Shaping a minibinder against ribosomal RNA small subunit methyltransferase E

An arginine on a surface loop marks one edge of the binding site on ribosomal RNA small subunit methyltransferase E from a Deltaproteobacteria bacterium. Beside it lies a largely hydrophobic helical surface, which a 78-residue minibinder covers with its first and fourth helices. All structures here are computed, and whether binding rises or falls is a prediction that no experiment has checked.

Target sequence: MEANTAMPRFFAEIHGSRAIIRGKDVSHIRGPLRMDIGERILVRDHTKGYVGIIRSIEHDRITVDIERKTPLVDRTKRTIRLGICMIALKDMDTIVRFATELGVSEIIPVVSSRSNIVRISSKRFERWQAIIMEAVKQCERKSIPVLYDVLVMDDFIRSSSIRWPYKYFGHKEGELSLVDIKHDDVGIIIGPEGGFTADEIDMFHDNAFIPVNMGKTTLRSITSAITAVAFLGI

Starting binder: MTAEELLDDFSEQLDFLFGGLFKKALKAMKKMYEKGEEPPENAEDMFKQRGITSTDEKYFEAMKKIYKALVEMLKELQ

Predicted complex (target, then binder):
Amino acid sequence: MEANTAMPRFFAEIHGSRAIIRGKDVSHIRGPLRMDIGERILVRDHTKGYVGIIRSIEHDRITVDIERKTPLVDRTKRTIRLGICMIALKDMDTIVRFATELGVSEIIPVVSSRSNIVRISSKRFERWQAIIMEAVKQCERKSIPVLYDVLVMDDFIRSSSIRWPYKYFGHKEGELSLVDIKHDDVGIIIGPEGGFTADEIDMFHDNAFIPVNMGKTTLRSITSAITAVAFLGI
Amino acid sequence: MTAEELLDDFSEQLDFLFGGLFKKALKAMKKMYEKGEEPPENAEDMFKQRGITSTDEKYFEAMKKIYKALVEMLKELQ
């Protein structure tokens, strides 16, 4: 019994006992998935999940009769805050996708001294939001991560000093390991492949960030960000 | 980035974090990829095949999450 577990849960507008699916998902449901009237389908809004039966399929929407609630559940109770220093935009796309699947709570892109990319277009930001929503749909998580606008390092440090109760940064000379972090609300910033400058490290220390050893060599920020979110979410 | 580079990066970092336990899974994945085979999508199947266990359930859950993410990233590189 089930909308197939290989099938994602589609975002929909919920109106009482009815759900309306719009946008790109309509063509996906009709085409690749070959679904039709009378079949069961999983839907959700921002907070609640449902299963229903397809009532109608139109050019720009699919109407679903809601049969029952199917609760959405987060697999971690921890709040995980990720600062990620700007690297190649394709790599940023990958981090955003997989951090979302791994249960990240917020993502803050940061311009560090060694970042070559200092701004993103509104279209790139919208792309990252779309990546988040698709990942949420695919991994069945309840909460939707918050994506922040790109911050310069000084602004990130000011924001995190107010908002992050426990603050960490990735650094090869750190004595603390990811596995030693047990707090329920934690933040970590991951540097670009070139790491942080001495001035940035001093700023982290001056603002009560604790260095976390990410291994002897961190060749790619993707690896560091993904392992950090995975470990902090246990 | 290539599948080999991705696997090498993860191998280095996860060897540090898991003391080599996850390394056997990563080496098996690399050999499967070189033969044109796909690794199991289910982490538990891979871990049973390689005798990978942990007495710490939270660390074992982290290993499974990382494995799943890695398999998905490798599929996207294809």
């Amino acid at each position: 019994m089930e909308a197939n577990t290989a099938m994602p849960r589609f975002f929909a507008e919920i109106h009482g006992s009815r759900a309306i699916i719009r946008g790109k998902d309509v063509s996906h449901i009709r085409g690749p998935l070959r679904m039709d009237i009378g079949e069961r389908i999983l839907v959700r809004d921002h907070t609640k999940g449902y299963v229903g039966i397809i009532r109608s399929i139109e050019h720009d929407r699919i109407t679903v009769d809601i049969e029952r609630k199917t609760p959405l559940v987060d697999r971690t109770k921890r709040t995980i805050r990720l600062g990620i220093c700007m690297i190649a935009l394709k790599d940023m796309d990958t981090i955003v996708r997989f951090a979302t699947e791994l249960g990240v709570s917020e993502i803050i892109p940061v311009v560090s001294s060694r970042s070559n990319i200092v701004r993103i277009s509104s279209k790139r930001f919208e792309r990252w939001q779309a990546i988040i929503m698709e990942a949420v749909k695919q991994c069945e998580r309840k909460s939707i991560p918050v994506l922040y606008d790109v911050l310069v390092m000084d602004d990130f440090i000011r924001s995190s000093s107010i908002r992050w109760p426990y603050k960490y940064f990735g650094h090869k000379e750190g004595e603390l390991s990811l596995v030693d972090i047990k707090h329920d609300d934690v933040g970590i910033i991951i540097g670009p492949e070139g790491g942080f400058t001495a001035d940035e490290i001093d700023m982290f220390h001056d603002n009560a960030f604790i260095p976390v050893n990410m291994g002897k060599t961190t060749l790619r920020s993707i690896t560091s960000a993904i392992t950090a979110v995975a470990f902090l979410g246990i | 980035m290539t599948a080999e580079e991705l696997l090498d990066d993860f191998s280095e970092q996860l060897d540090f974090l898991f003391g080599g336990l996850f390394k056997k899974a990563l080496k098996a994945m690399k050999k499967m990829y070189e033969k044109g085979e796909e690794p199991p999508e289910n982490a538990e199947d891979m871990f049973k095949q390689r005798g990978i266990t942990s007495t710490d359930e939270k660390y074992f859950e982290a290993m499974k999450k990382i494995y799943k993410a890695l398999v998905e990233m490798l599929k996207e590189l294809q």

Each design applies one or more swaps to the current lead, initially the starting binder, and is compared with it. Swapped residues always belong to the binder.

The first design makes F16L in helix 1, where the phenylalanine lies against target loop residues N213, M214 and G215. It is expected to be a weaker binder. No reliable pose emerges, but leucine may cover this loop less well than a flat ring.

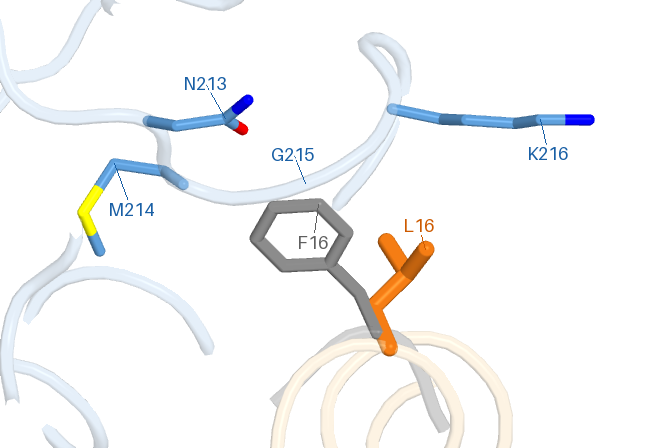
F16L beside target N213, M214, G215 and K216, with the old side chain gray, the new one orange and target residues blue. Dashes in these pictures mark polar contacts in a single prediction; the text counts only contacts that most of the models share.

Next come D9Q and M73I. D9, in helix 1, forms a salt bridge with the target's loop arginine, R220, and touches L219 and T223; M73, in helix 4, meets target T94, F98 and I226. The result is a predicted loss. The binder's placement is uncertain, and either the missing charge or the branched isoleucine could be responsible.

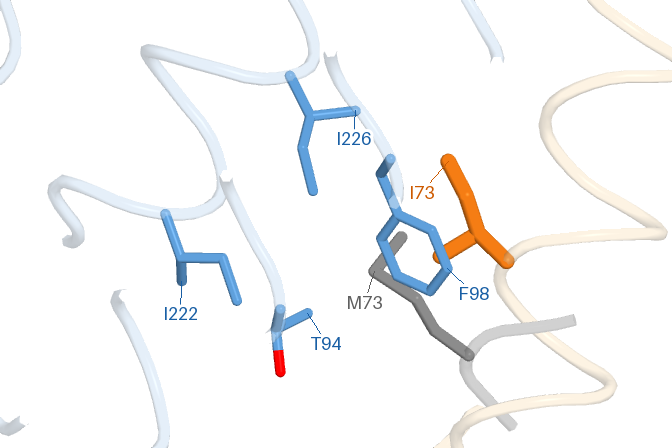
M73I near target T94, F98, I222 and I226.

F18K replaces a helix 1 ring that rests on target F231. This design is expected to be a stronger binder and becomes the current lead. Lysine makes no lasting contact, but binder L14 now reaches F231, while E12 and Q13 gain contacts with target L219 and M214. Removing the ring may let the helix settle closer.

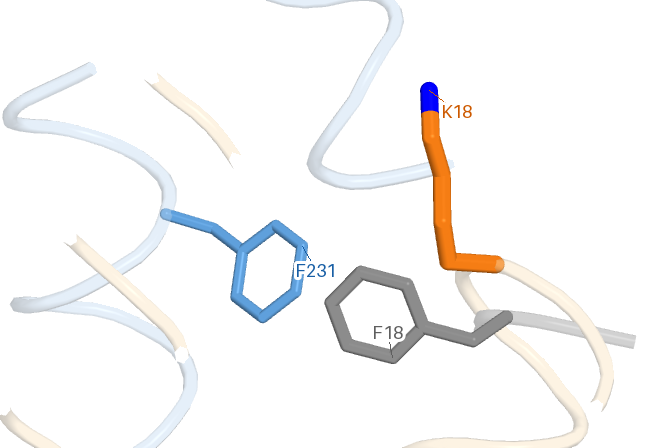
F18K beside target F231.

F10Y and L17W enlarge two helix 1 residues, the first touching target T223 and I226, the second L178 and F231. A large predicted loss follows. With no dependable pose, crowding by the added hydroxyl or the indole is only a possible explanation.

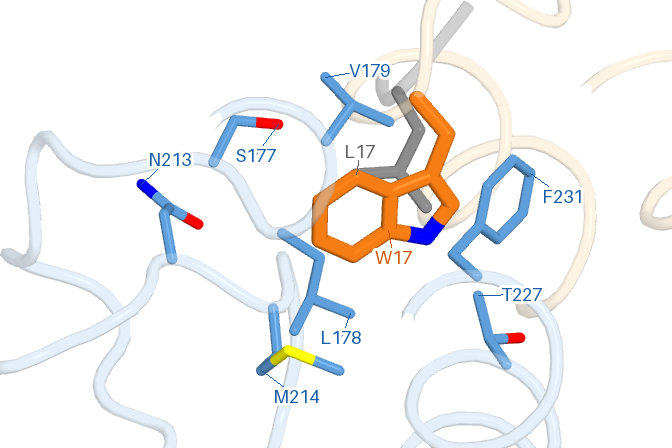
L17W among target residues including L178, V179 and F231.

Another design combines D9M, F16L and M73W. D9 holds target R220 by a salt bridge and a backbone hydrogen bond, F16 covers N213 to G215, and M73 meets T94, F98 and I226. Predicted binding falls sharply, and the pose is unresolved. F16L was unfavorable alone, and the other swaps may add to the cost.

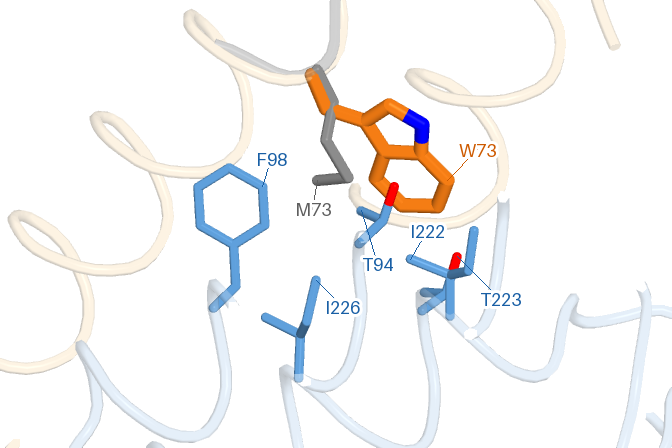
M73W, laid onto the earlier pose, near target T94, F98 and I226.

E5Q, D9N and E76W remove three acids: E5 and D9 pair with target R220, and E76 with R97. The design is expected to be a weaker binder. The pose shifts, Q5 loses steady contact, N9 touches only T223, and W76 lies on R97 and F98. Binder E72 also loses its bridge to R97, so the tryptophan's packing probably cannot repay the lost charge pairs.

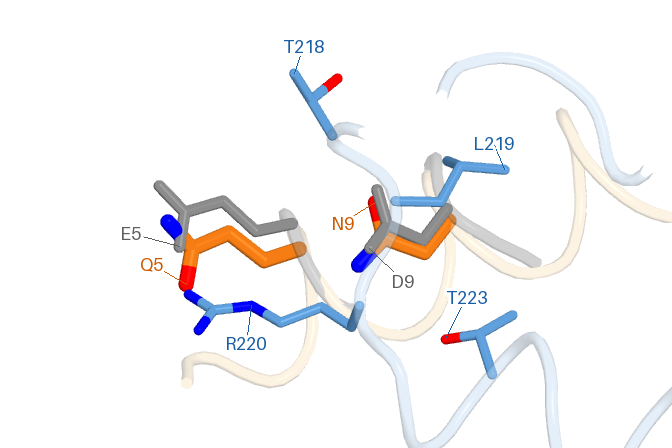
D9N and E5Q near target L219, R220 and T223.

E12R reverses the charge of a helix 1 residue that pairs with target K216 and touches L219. Predicted binding is essentially unchanged, and the current lead stays. Arginine keeps the L219 contact, while binder D9 trades its R220 salt bridge for a hydrogen bond to T223. The K216 pairing appears dispensable.

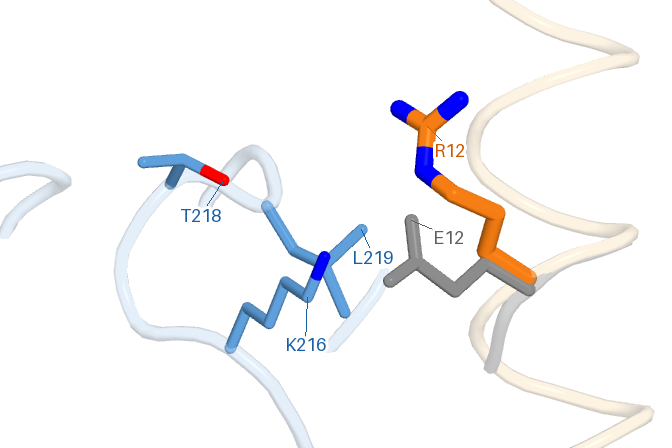
E12R beside target K216, T218 and L219.

Q13S, L17P and K65A are tried together. Q13 hydrogen-bonds to the backbone of target M214 and touches L219, T223 and T227; L17 meets L178 and F231; K65, in helix 4, leans on L102. This brings a predicted loss. Serine retains only L219, proline has no stable contact, and alanine just grazes R75 and L102. Proline is a natural suspect because it disrupts helices, though its effect is not isolated.

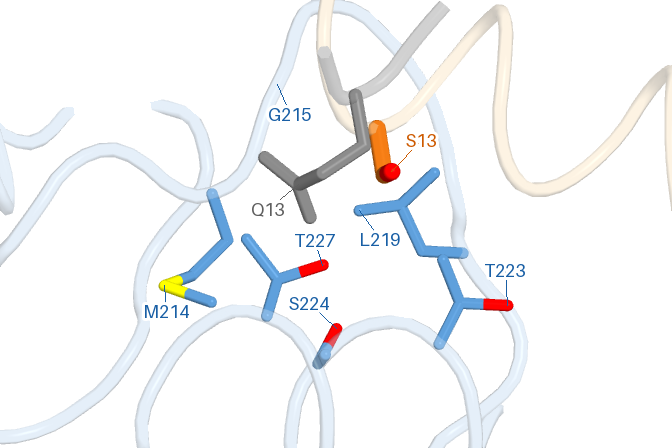
Q13S near target M214, L219, T223 and T227.

F10N and K58F alter opposite helices, where F10 rests on target T223 and I226 and K58 on I234. The design is expected to be a much weaker binder. Its pose cannot be trusted, but a small polar asparagine would plausibly leave the ring's patch poorly filled.

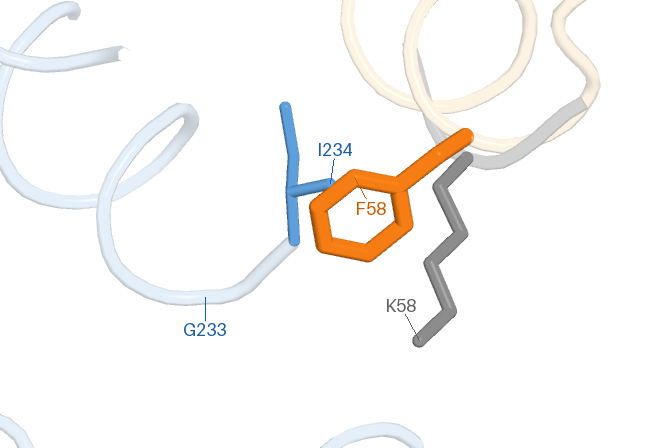
K58F, laid onto the earlier pose, beside target G233 and I234.

D9L, K58Y and E72W replace D9 at target R220, K58 at I234, and E72, which pairs with R97 and touches F98. The predicted loss is large. No clear pose forms, possibly because acids are removed opposite both arginines.

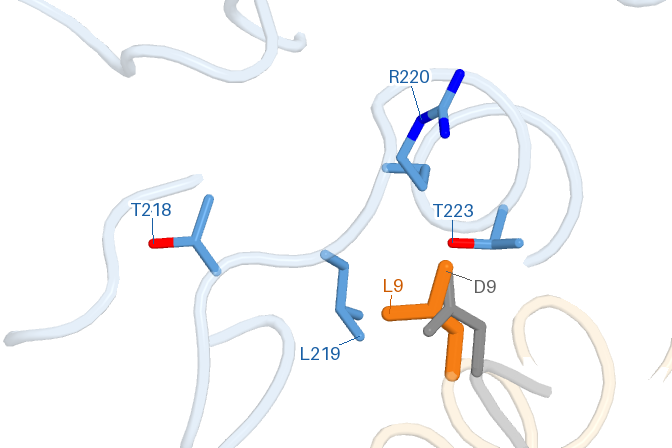
D9L near target L219, R220 and T223.

K58R and A62I change two helix 4 residues that both touch target I234. They yield a predicted gain and pass into the current lead. Arginine keeps that contact, and isoleucine reaches A230 as well, perhaps filling space that alanine left empty. Elsewhere, binder F10 reaches T227, K68 pairs with E101, and D9 exchanges its R220 salt bridge for a hydrogen bond to T223. Neither swap can be credited alone.

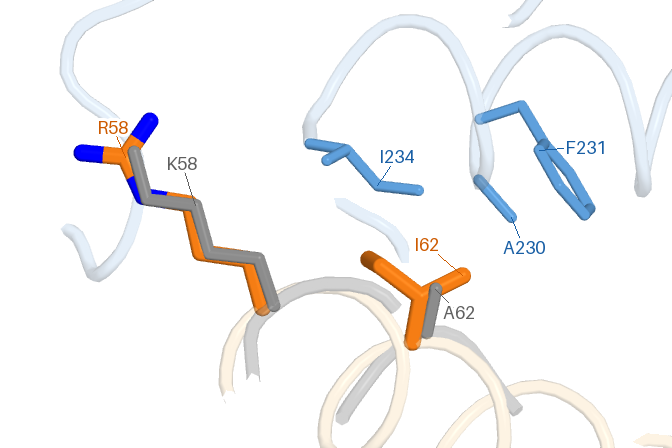
A62I and K58R beside target A230, F231 and I234.

F10M replaces the ring spanning target T223, I226 and T227. The design is expected to be a weaker binder. Methionine keeps both threonines but misses I226, suggesting that the ring's breadth matters.

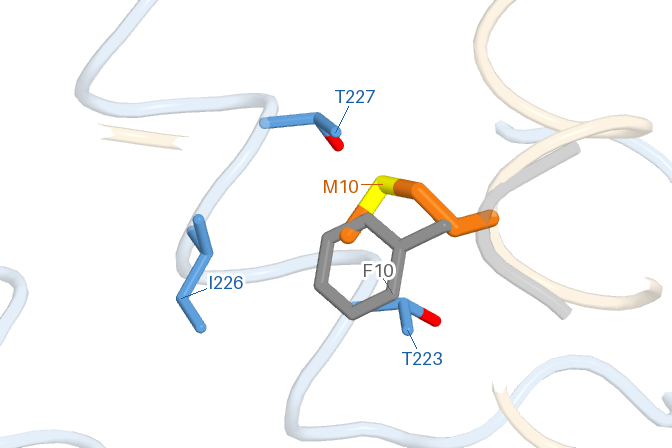
F10M against target T223, I226 and T227.

Q13A and A69I shrink one residue and enlarge another. Q13 contacts target M214, L219, T223 and T227, while A69, in helix 4, touches F98. A predicted gain makes this the current lead. Alanine keeps only L219, but isoleucine spans F98, L102 and I226. The added hydrophobic packing may outweigh the glutamine's lost hydrogen bond and the loss of the bridge from binder K68 to E101.

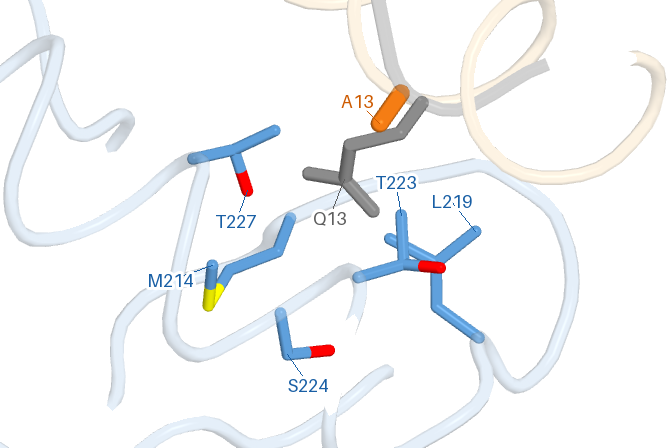
Q13A near target M214, L219, T223 and T227.

D9W, L17I and R58F follow. D9 hydrogen-bonds to target T223 and the R220 backbone, L17 meets L178 and F231, and R58 touches I234 and bonds to its backbone. Predicted binding drops steeply. No credible pose remains to explain it, although neither new ring can reproduce the old hydrogen bonds in full.

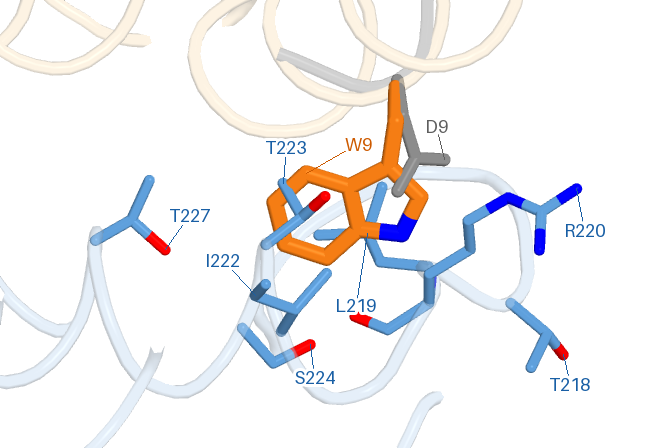
D9W, laid onto the earlier pose, near target L219, R220 and T223.

S54K changes a binder loop residue with no regular target contact. The outcome is a predicted loss. Lysine stays clear too, while binder Y59 gains I234 and M73 loses I222. These contacts do not explain the result.

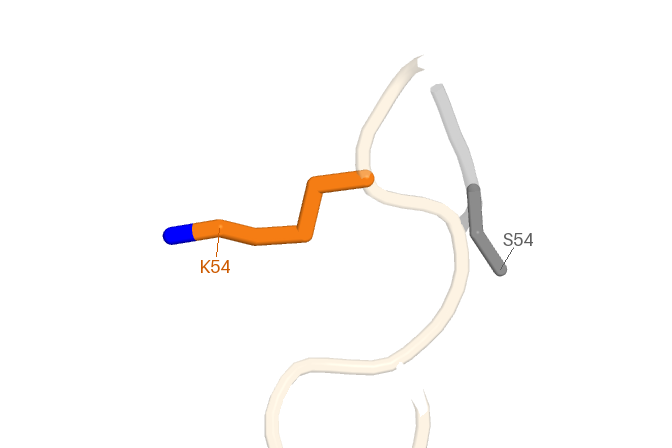
S54K, with the old binder laid onto the new pose and no target residue near enough to draw.

K18L, F60Y and K65A come next. K18 and helix 4's F60 make no steady target contact, while K65 touches target L102 and sits near the like-charged R75. The design is expected to be a stronger binder and becomes the current lead. Leucine rests on F231, tyrosine stays off the target, and alanine skims L102 and I234. Binder I62 also reaches F231, and R58 bonds to its backbone. Leucine may fit where phenylalanine was too bulky, and alanine may relieve repulsion, but their shares are unknown.

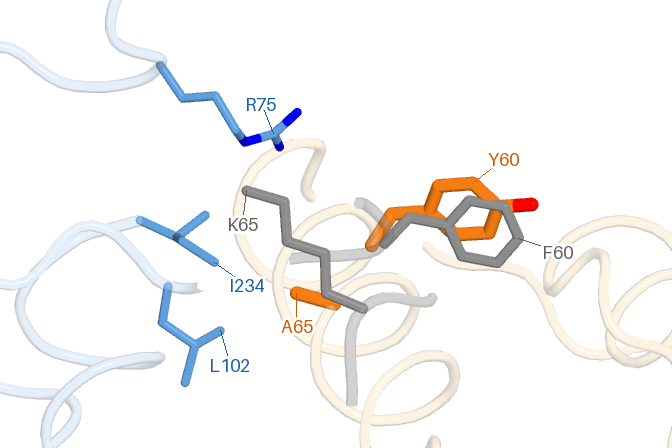
K65A and F60Y, shown with target R75, L102 and I234.

D9L, M73I and E76A remove D9's hydrogen bonds to target R220 and T223, change M73 at F98, and break E76's bridge to R97. A large predicted loss results. The pose is undetermined, but losing polar anchors on both helices is a plausible cause.

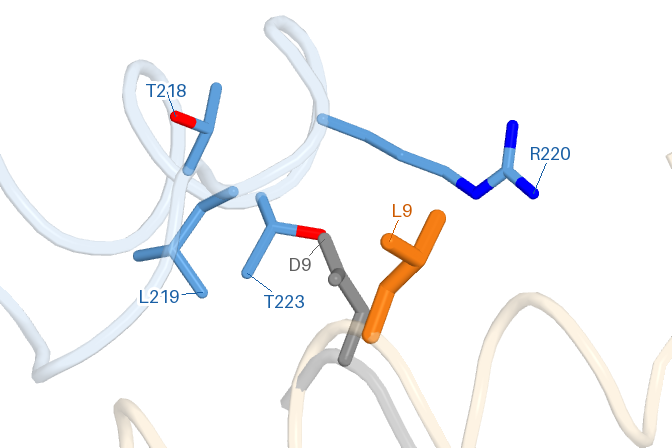
D9L, laid onto the earlier pose, near target L219, R220 and T223.

E5H replaces the glutamate paired with target R220. This design is expected to be a weaker binder. Histidine hardly reaches the arginine and is mostly neutral, so the lost salt bridge probably accounts for the change.

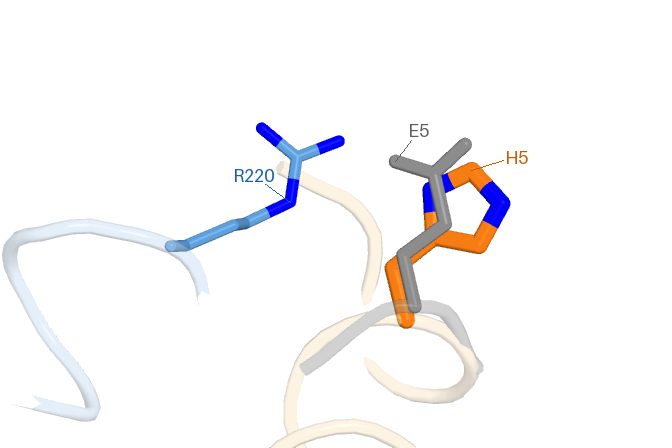
E5H beside target R220.

The best design overall carries Q13A, F18L, K58R, F60Y, A62I, K65A and A69I. Its interface is modelled with confidence, and it is expected to be a much stronger binder than the start.

Final binder: MTAEELLDDFSEALDFLLGGLFKKALKAMKKMYEKGEEPPENAEDMFKQRGITSTDERYYEIMKAIYKILVEMLKELQ

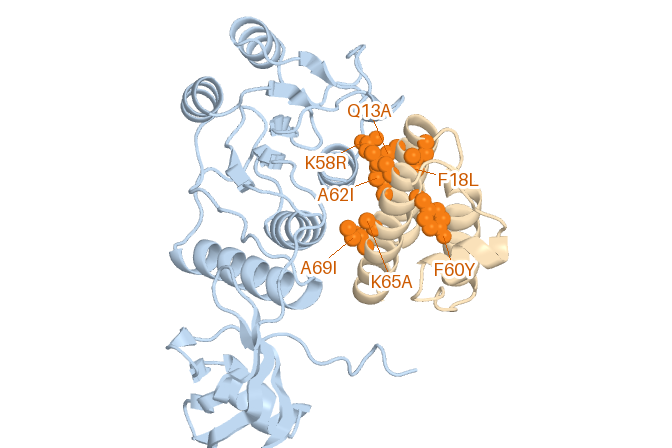
The final complex, with the target pale blue, the binder pale orange and side chains that differ from the start as orange spheres.

For this target, the predictions favor a hydrophobic center bordered by acids. Binder E5 pairs with target R220, D9 hydrogen-bonds to the R220 backbone and T223, and E72 and E76 face R97. Phenylalanine suits position 10 over T223 and I226, and position 16 over the N213 to G215 loop. Leucines at 14, 17 and 18 surround F231, while isoleucines at 62 and 69 cover A230 and I234 on one side and F98, L102 and I226 on the other. The favored combinations also have methionine at 73, arginine at 58 and alanine at 13 and 65, whereas position 12 tolerates either charge.

The predictions disfavor losing the acid at 5, trading either phenylalanine for the nonaromatic residues tried, or placing lysine at 54. Replacing D9, changing L17 or M73, and putting a ring at 58 also accompany predicted losses every time, though always alongside other swaps.